Interviewer: Which surface of the target, large ribosomal subunit protein eL33, does this binder cover?

Designer: It covers a patch of beta strands and the loops beside them, where hydrophobic side chains lie among polar and positively charged ones. All the structures and outcomes here are computed predictions, untested by experiment.

Interviewer: The target sequence is: MNGTIVNFRRGRHTQYPNQAIIHIDSSKSKEDAEKMLDKKVTWTTASKKEIIGKTTKAHGNSGAILARFETGLPGQCIGTKVKVE

The starting design, a 94-residue minibinder, is: SLRKRFLKRLTDRLVFEIYEELKGKKVSDKMINRIVKKYGEKIKKYADPQITHIFVISLDVYLYDYQQGEFESLEEMLDEFKRQFNRFLDNYLQ

Modelled complex:
């Protein structure tokens, strides 16, 4: 299934460049998001390299999901698709 | 493009309206849901489904993070929301 990268995770005065907020169209509530944890997430660069991550936590009230990637993502990832499996 | 510039100006206006609606208030879950629905409907009049989707989800996430104390002010949160949404528009529209 496909998700969209919405934003990077942010803490107080801290950025987490390897953690992103994603949203899957079928995830409309926190409860929906909680069913989609521990799934593999793949972001593909323009050069066809894959950066692998995992869904870890429901985020927000509209079904967004936090994902942790093995490396940092470039800012151009915002609005792009990820594969979730 | 003219569409991208229009949507950025619309976003500026909507962010100002959100600021005026929320300034001085403690932000509750009910308030977040109302704001997200209201302003999602406003941008939907001018934006395709993908742009509307990113706007709505991003606004919800930023309001939630503000409610949780992740920002020092409402203005800081809305400036960051606008910056990230404009980045999306730059990536999505050419």
């Amino acid at each position: 299934m496909n998700g969209t990268i919405v934003n990077f995770r942010r803490g107080r005065h801290t950025q987490y460049p390897n953690q992103a907020i994603i949203h899957i169209d079928s995830s409309k509530s926190k409860e929906d998001a909680e069913k989609m944890l521990d799934k593999k997430v793949t972001w593909t660069t323009a050069s066809k390299k894959e950066i692998i991550g995992k869904t870890t936590k429901a985020h927000g009230n509209s079904g967004a999901i936090l994902a942790r990637f093995e490396t940092g993502l470039p800012g151009q990832c915002i609005g792009t698709k990820v594969k979730v499996e | 493009s003219l569409r991208k510039r229009f949507l950025k100006r619309l976003t500026d206006r909507l962010v100002f309206e959100i600021y005026e609606e929320l300034k001085g208030k403690k932000v509750s879950d009910k308030m977040i849901n109302r704001i997200v629905k209201k302003y999602g409907e406003k941008i939907k009049k001018y934006a395709d489904p993908q742009i509307t989707h990113i706007f709505v989800i991003s606004l919800d996430v930023y309001l939630y993070d503000y409610q949780q104390g992740e920002f020092e002010s409402l203005e800081e949160m809305l400036d960051e929301f606008k910056r990230q949404f404009n980045r999306f528009l730059d990536n999505y529209l050419q």

How do they meet?

Designer: The binder's third helix crosses target Val6, Ile21 and His23 and reaches the loop from His59 to Ser62. Its fourth helix meets target Arg10, Ile78 and Gly79. Each mutant is compared with the incumbent, the best design so far.

Interviewer: Binder Asp60, in helix 3, hydrogen-bonds to the backbone of target Asn61 and Ser62 and to the Ser62 side chain. Would ordering D60L give me a better binder than I have now?

Designer: No, a worse one is predicted. The mutant has no reliable pose, so I can only infer that a bulky hydrophobic group suits this polar loop poorly.

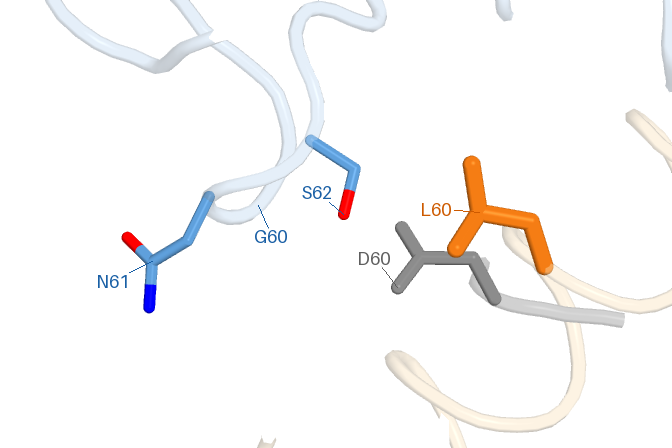
D60L is shown with the old side chain in gray, the new one in orange, and target Gly60, Asn61 and Ser62 in blue. These views use one predicted model apiece and draw its polar contacts as dashes; a bond that most other predictions lack is treated as absent in the text.

Interviewer: Binder Glu70, in a loop, grazes target Arg10, Gly11 and Arg12. How does E70S change affinity?

Designer: It probably leaves the predicted affinity unchanged. Serine makes equally faint contact, and although a hydrogen bond and a salt bridge disappear elsewhere, another hydrogen bond forms. The glutamate seems dispensable here.

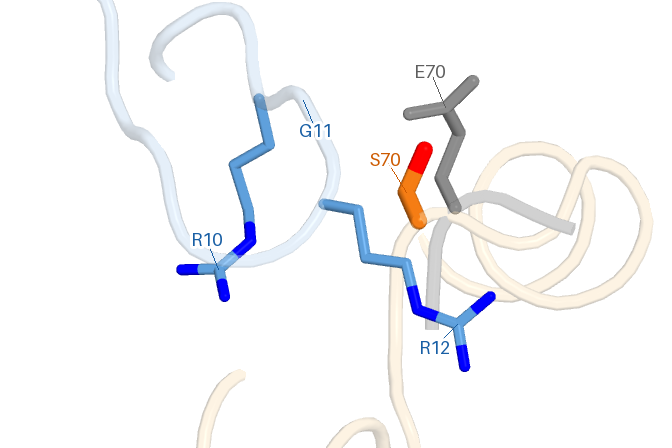
E70S is shown beside target Arg10, Gly11 and Arg12.

Interviewer: Back at binder Asp60, with its bonds to target Asn61 and Ser62, does D60E make this a better binder?

Designer: No, it's predicted to be no different. Glutamate keeps the Asn61 backbone bond and rests against Ser62, so this design appears to accommodate the extra length.

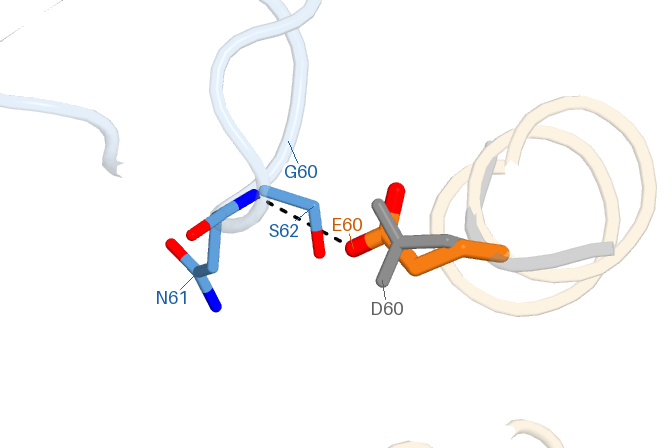
D60E is shown with target Gly60, Asn61 and Ser62.

Interviewer: Binder Phe88, in helix 4, lies against target Gly79. Would ordering F88Y get me a better binder?

Designer: No, expect an equivalent one. Tyrosine touches target Ile78 as well as Gly79, but its hydroxyl finds no hydrogen bond on the target, which may be why little changes.

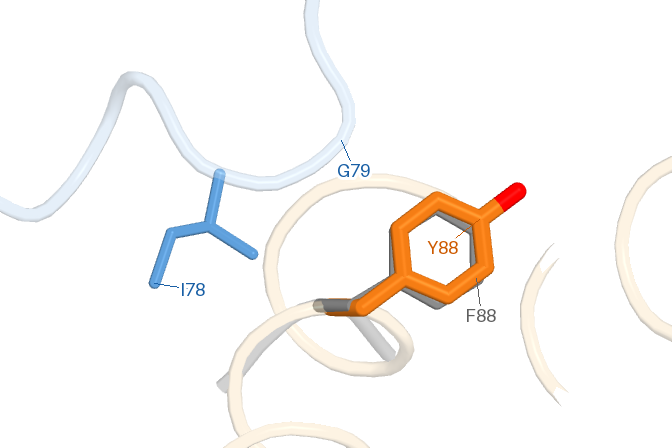
F88Y is shown near target Ile78 and Gly79.

Interviewer: D60A removes the binder carboxylate that bonds to target Asn61 and Ser62. How does it change affinity?

Designer: Predicted affinity probably stays the same. Alanine only brushes Ser62, while binder Tyr64 gains contact with target His59. The starting design apparently manages without those bonds, so leucine's trouble may be its bulky, nonpolar shape.

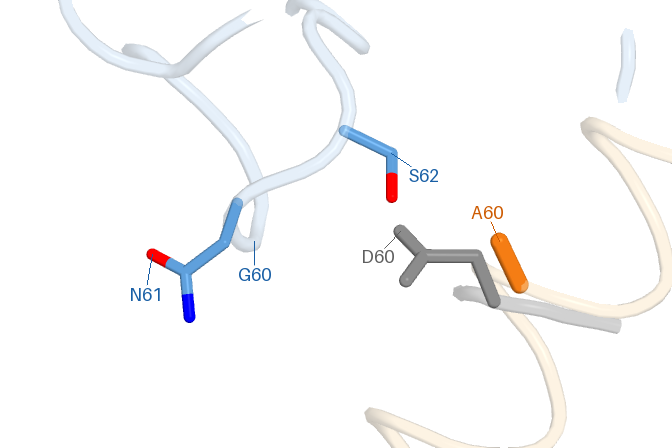
D60A is shown with target Gly60, Asn61 and Ser62.

Interviewer: Binder Gln84, in helix 4, hardly reaches target Asn7 and Ile78. Does Q84F make a better binder?

Designer: Yes, it does in the prediction, and this mutant becomes the incumbent. The ring packs against both residues, plausibly filling space that glutamine leaves open. Elsewhere, binder Gln50 gains a bond to the target Gly79 backbone, while binder Tyr62 loses its hold on Asn7.

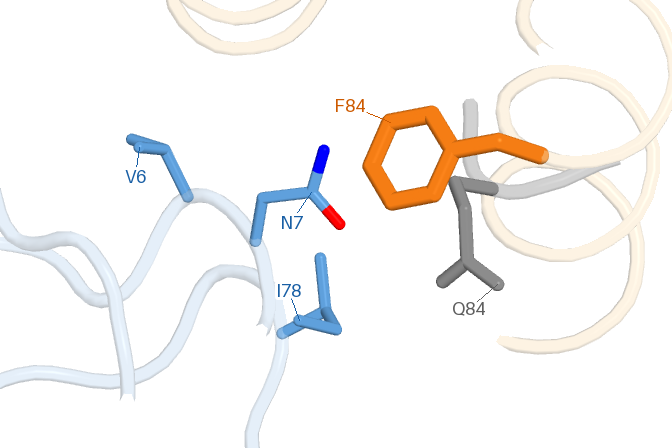
Q84F is shown beside target Val6, Asn7 and Ile78.

Interviewer: Binder Ile57, in helix 3, sits on target Val6 and His23. With Q84F carried forward, would ordering I57Q give me a better binder?

Designer: No, a much worse one is predicted. Glutamine touches the same residues, but binder His53 and Asp60 lose their bonds to target His23 and Asn61, respectively. Burying an amide against valine probably sheds water without sufficient compensation.

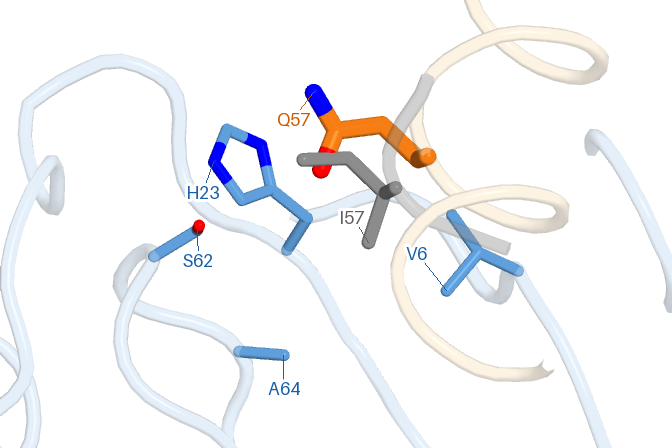
I57Q is shown among target Val6, His23, Ser62 and Ala64.

Interviewer: Binder Glu70 still only skims the target loop from Arg10 to Arg12. What does E70I do to affinity?

Designer: It probably lowers it, by the prediction. Isoleucine settles against target Arg10 and Gly11, but binder Ile54 loses contact with target Val6, and binder Phe88 with target Ile78. Closer contact at the loop may compromise the fit over the strands.

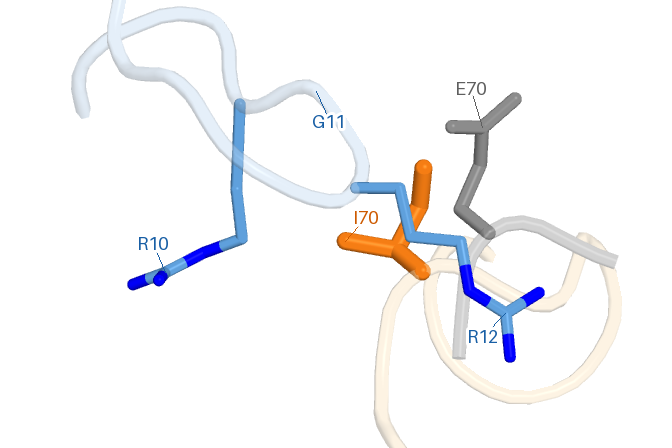
E70I is shown beside target Arg10, Gly11 and Arg12.

Interviewer: Binder His53, in helix 3, both leans on and hydrogen-bonds to target His23. Does H53Y improve the binder?

Designer: No, the prediction is a worse one. Tyrosine keeps both interactions, so the local contacts don't explain it. The larger ring may nudge the binder, since a bond from binder Asp29 to target Asn61 disappears, along with some packing elsewhere.

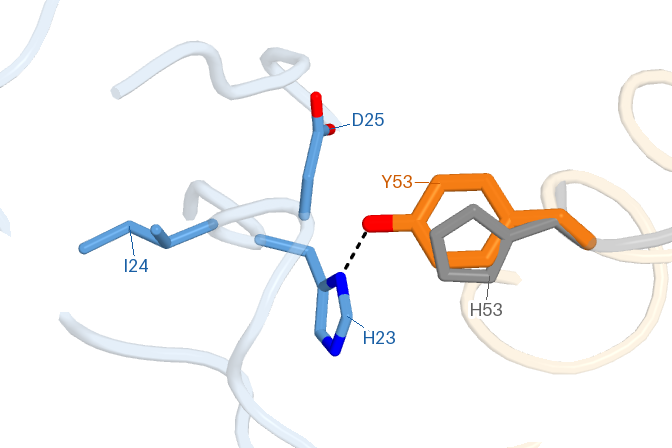
H53Y is shown with target His23, Ile24 and Asp25, with the old binder overlaid on the new pose.

Interviewer: In the incumbent, binder Asp60 bonds to and packs against target Asn61 and Ser62. Would ordering D60N give me something better?

Designer: No, expect a far worse binder. Asparagine keeps a bond to the Ser62 side chain, but both backbone bonds go and the pose shifts. A carboxylate can accept hydrogen bonds through two oxygens and an amide through only one, which may matter here. Alanine is tolerated in the starting design, though, so any such need seems to depend on context.

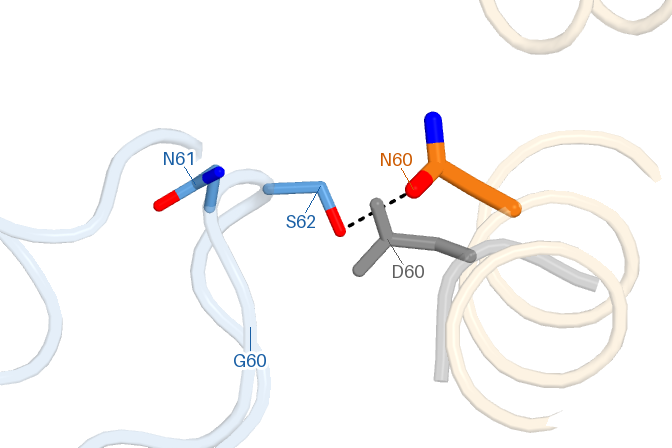
D60N is shown with target Gly60, Asn61 and Ser62.

Interviewer: Binder Tyr62, in helix 3, now makes only glancing contact with target Asn7 and Arg10. How does Y62R change affinity?

Designer: It probably lowers it, and the predicted drop is large. Arginine bonds to the target Val6 backbone and lies against Asn7, but binder Asp29, Gln50 and Ile54 all lose contacts. Those losses, or a positive charge near target Arg10, may outweigh the gains.

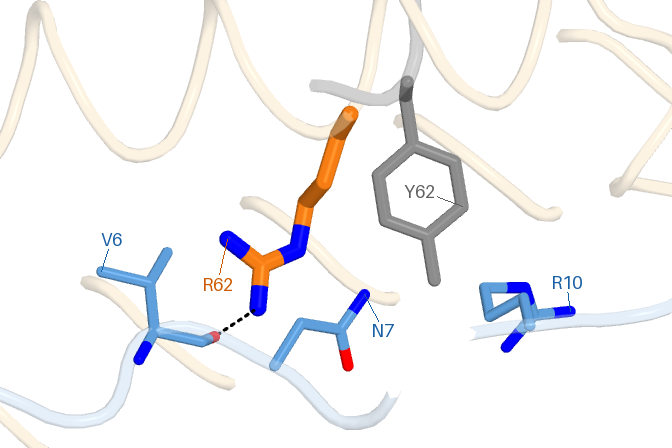
Y62R is shown near target Val6, Asn7 and Arg10.

Interviewer: Returning to binder Ile57, over target Val6 and His23, does I57Y make a better binder?

Designer: No, a worse one, as modelled. Tyrosine keeps both contacts and adds a hydrogen bond to His23, yet binder Asp60 loses its backbone bonds to target Asn61 and Ser62. The ring may be too big to let that neighbor sit properly.

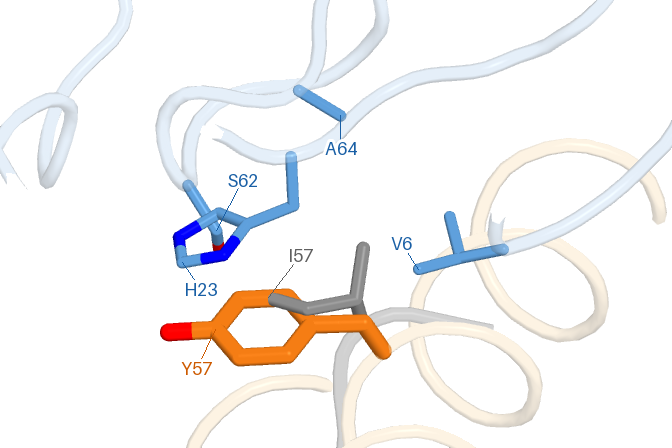
I57Y is shown among target Val6, His23, Ser62 and Ala64.

Interviewer: Binder Phe84 rests on target Asn7 and Ile78. Would I get a better binder by ordering F84I?

Designer: No, a worse one is expected. Isoleucine scarcely reaches target Val6, Asn7 and Ile78. As glutamine also makes little contact, the position seems to reward the ring's reach and breadth more than hydrophobicity alone.

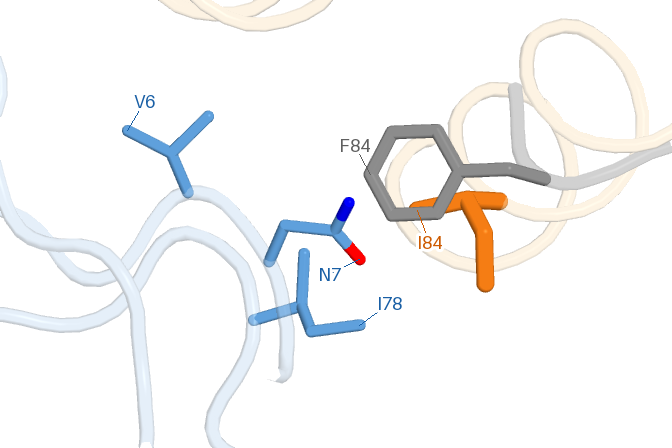
F84I is shown beside target Val6, Asn7 and Ile78.

Interviewer: Binder Asp60 still holds target Asn61 and Ser62. How does D60E change affinity now that the binder carries Phe84?

Designer: Predicted affinity probably falls sharply. Glutamate touches Ser62 but makes none of aspartate's hydrogen bonds, and the binder shifts. The same replacement is neutral in the starting design, which suggests that Phe84 favors a pose with less room for error at this loop.

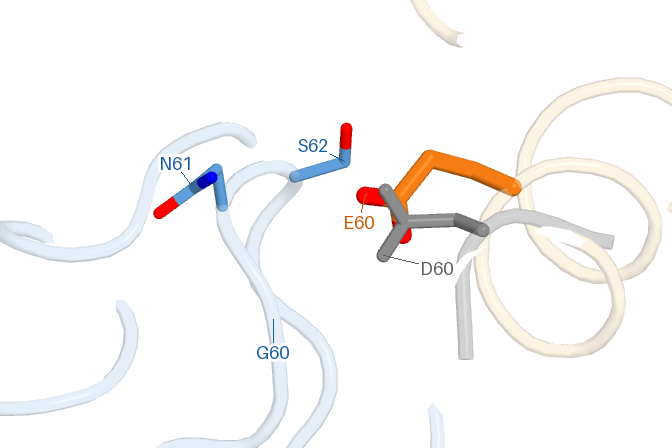
D60E is shown with target Gly60, Asn61 and Ser62.

Interviewer: Binder Gln50, in helix 3, bonds to the backbone of target Gly79. Does Q50N make the binder better?

Designer: No, it's no different in the prediction. The shorter asparagine has no lasting contact with the target, so that bond probably contributes little, perhaps because water can substitute for it.

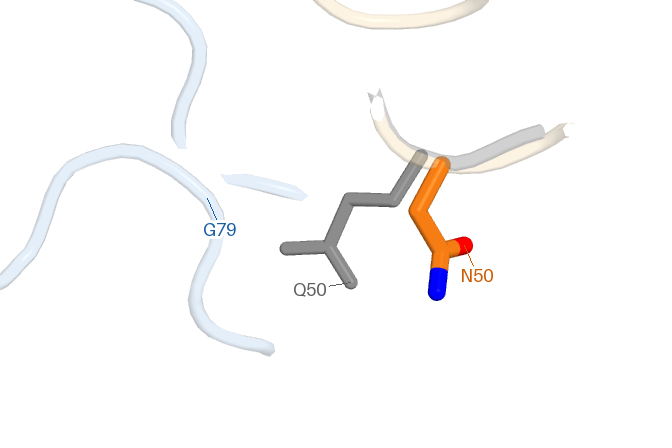
Q50N is shown near target Gly79.

Interviewer: Binder Ile54, also in helix 3, packs against target Val6 and Gly79. Would ordering I54L improve on what I have?

Designer: No, an equivalent binder is predicted. Leucine keeps Val6 and loses Gly79, while binder Tyr62 regains its bond to target Asn7. The gains and losses may simply cancel.

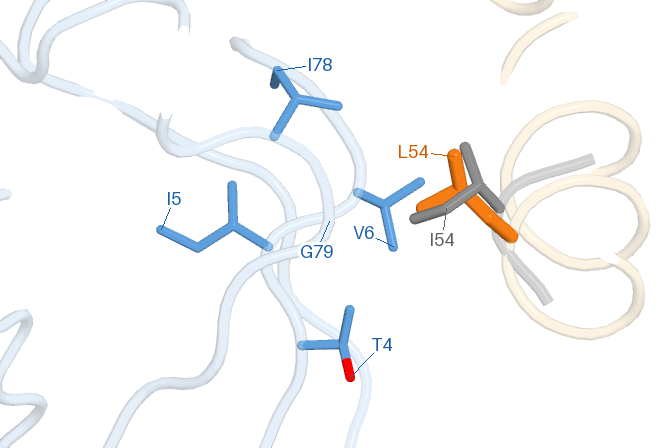
I54L is shown among target Thr4, Val6, Ile78 and Gly79.

Interviewer: At that same binder Ile54, against target Val6 and Gly79, how does I54M change affinity?

Designer: It probably raises it, by a large predicted margin, and I54M joins Q84F in the incumbent. Methionine touches both residues, and binder Tyr62 bonds to target Asn7. Leucine restores that bond too, so the contacts alone don't explain the gain. My inference is that a flexible, unbranched chain fits this surface more closely than either branched one.

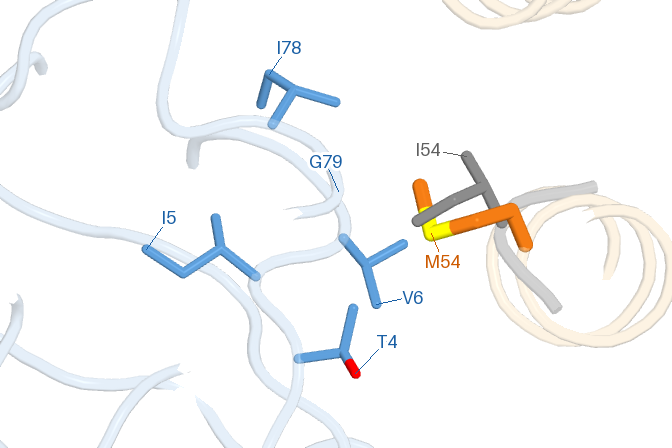
I54M is shown among target Thr4, Val6, Ile78 and Gly79.

Interviewer: Binder Val61, in helix 3, sits against target Ile21 and His59. Does V61N make a better binder?

Designer: No, it's predicted to be worse. Asparagine keeps His59 but loses Ile21, and binder Glu70 loses a bond to the target Arg12 backbone. A polar amide is probably a poor partner for the hydrocarbon of Ile21.

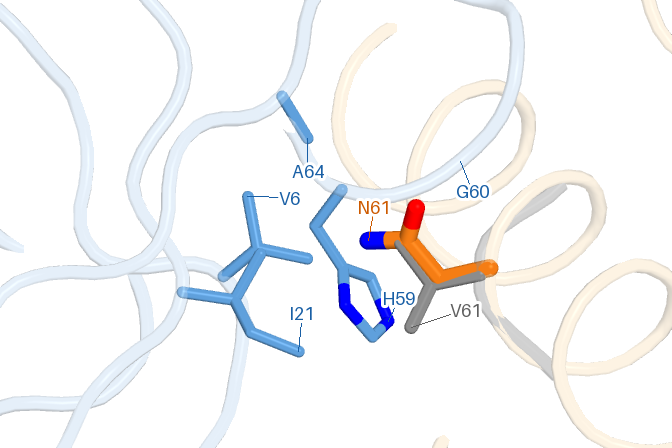
V61N is shown among target Val6, Ile21, His59 and Gly60.

Interviewer: Binder His53 still packs against target His23 and hydrogen-bonds to it. Would ordering H53L give me a better binder?

Designer: Yes, a better one is predicted, and it becomes the incumbent. Leucine gives up the hydrogen bond but lies against target Thr4 as well as His23. Since tyrosine keeps the bond and fares worse, compact nonpolar packing seems to count for more here.

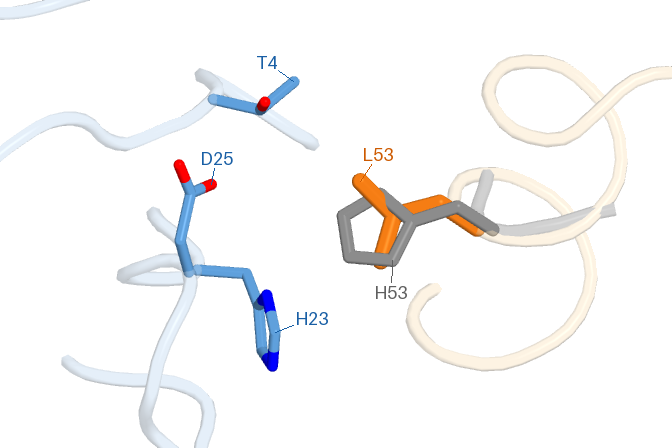
H53L is shown beside target Thr4, His23 and Asp25.

Interviewer: Which design is best overall?

Designer: The one carrying H53L/I54M/Q84F. It is predicted to be far better than the start, and its interface is modelled with confidence.

Its sequence is: SLRKRFLKRLTDRLVFEIYEELKGKKVSDKMINRIVKKYGEKIKKYADPQITLMFVISLDVYLYDYQQGEFESLEEMLDEFKRFFNRFLDNYLQ

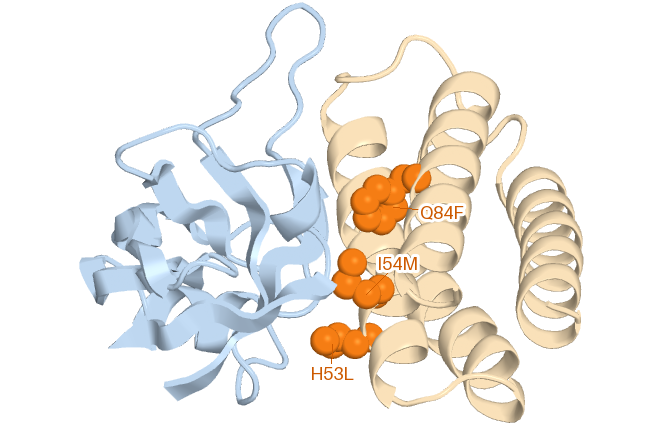
The final complex is shown with the target in pale blue, the binder in pale orange, and the side chains changed by H53L/I54M/Q84F as orange spheres.

Interviewer: So what does this target want from a binder?

Designer: The predictions favor a closely fitted hydrophobic face over the strands. That means binder Leu53 on target Thr4 and His23, a flexible Met54 on target Val6 and Gly79, Ile57 on target Val6 and His23, and Val61 on target Ile21 and His59. From helix 4, they favor an aromatic Phe84 reaching target Asn7 and Ile78. With that ring present, they also favor the short carboxylate of binder Asp60 against the backbone of target Asn61 and Ser62.

Interviewer: And what should the binder avoid?

Designer: The predictions disfavor polar amides at binder positions 57 and 61, tyrosine at 53 or 57, arginine at 62, and isoleucine at 70 or 84. At 60, leucine fares poorly in the starting design, and even asparagine and glutamate fare very poorly alongside Phe84. Binder positions 50 and 88 tolerate the conservative replacements tried. Overall, the predictions favor side chains that fit without displacing their neighbors over ones that merely add a hydrogen bond.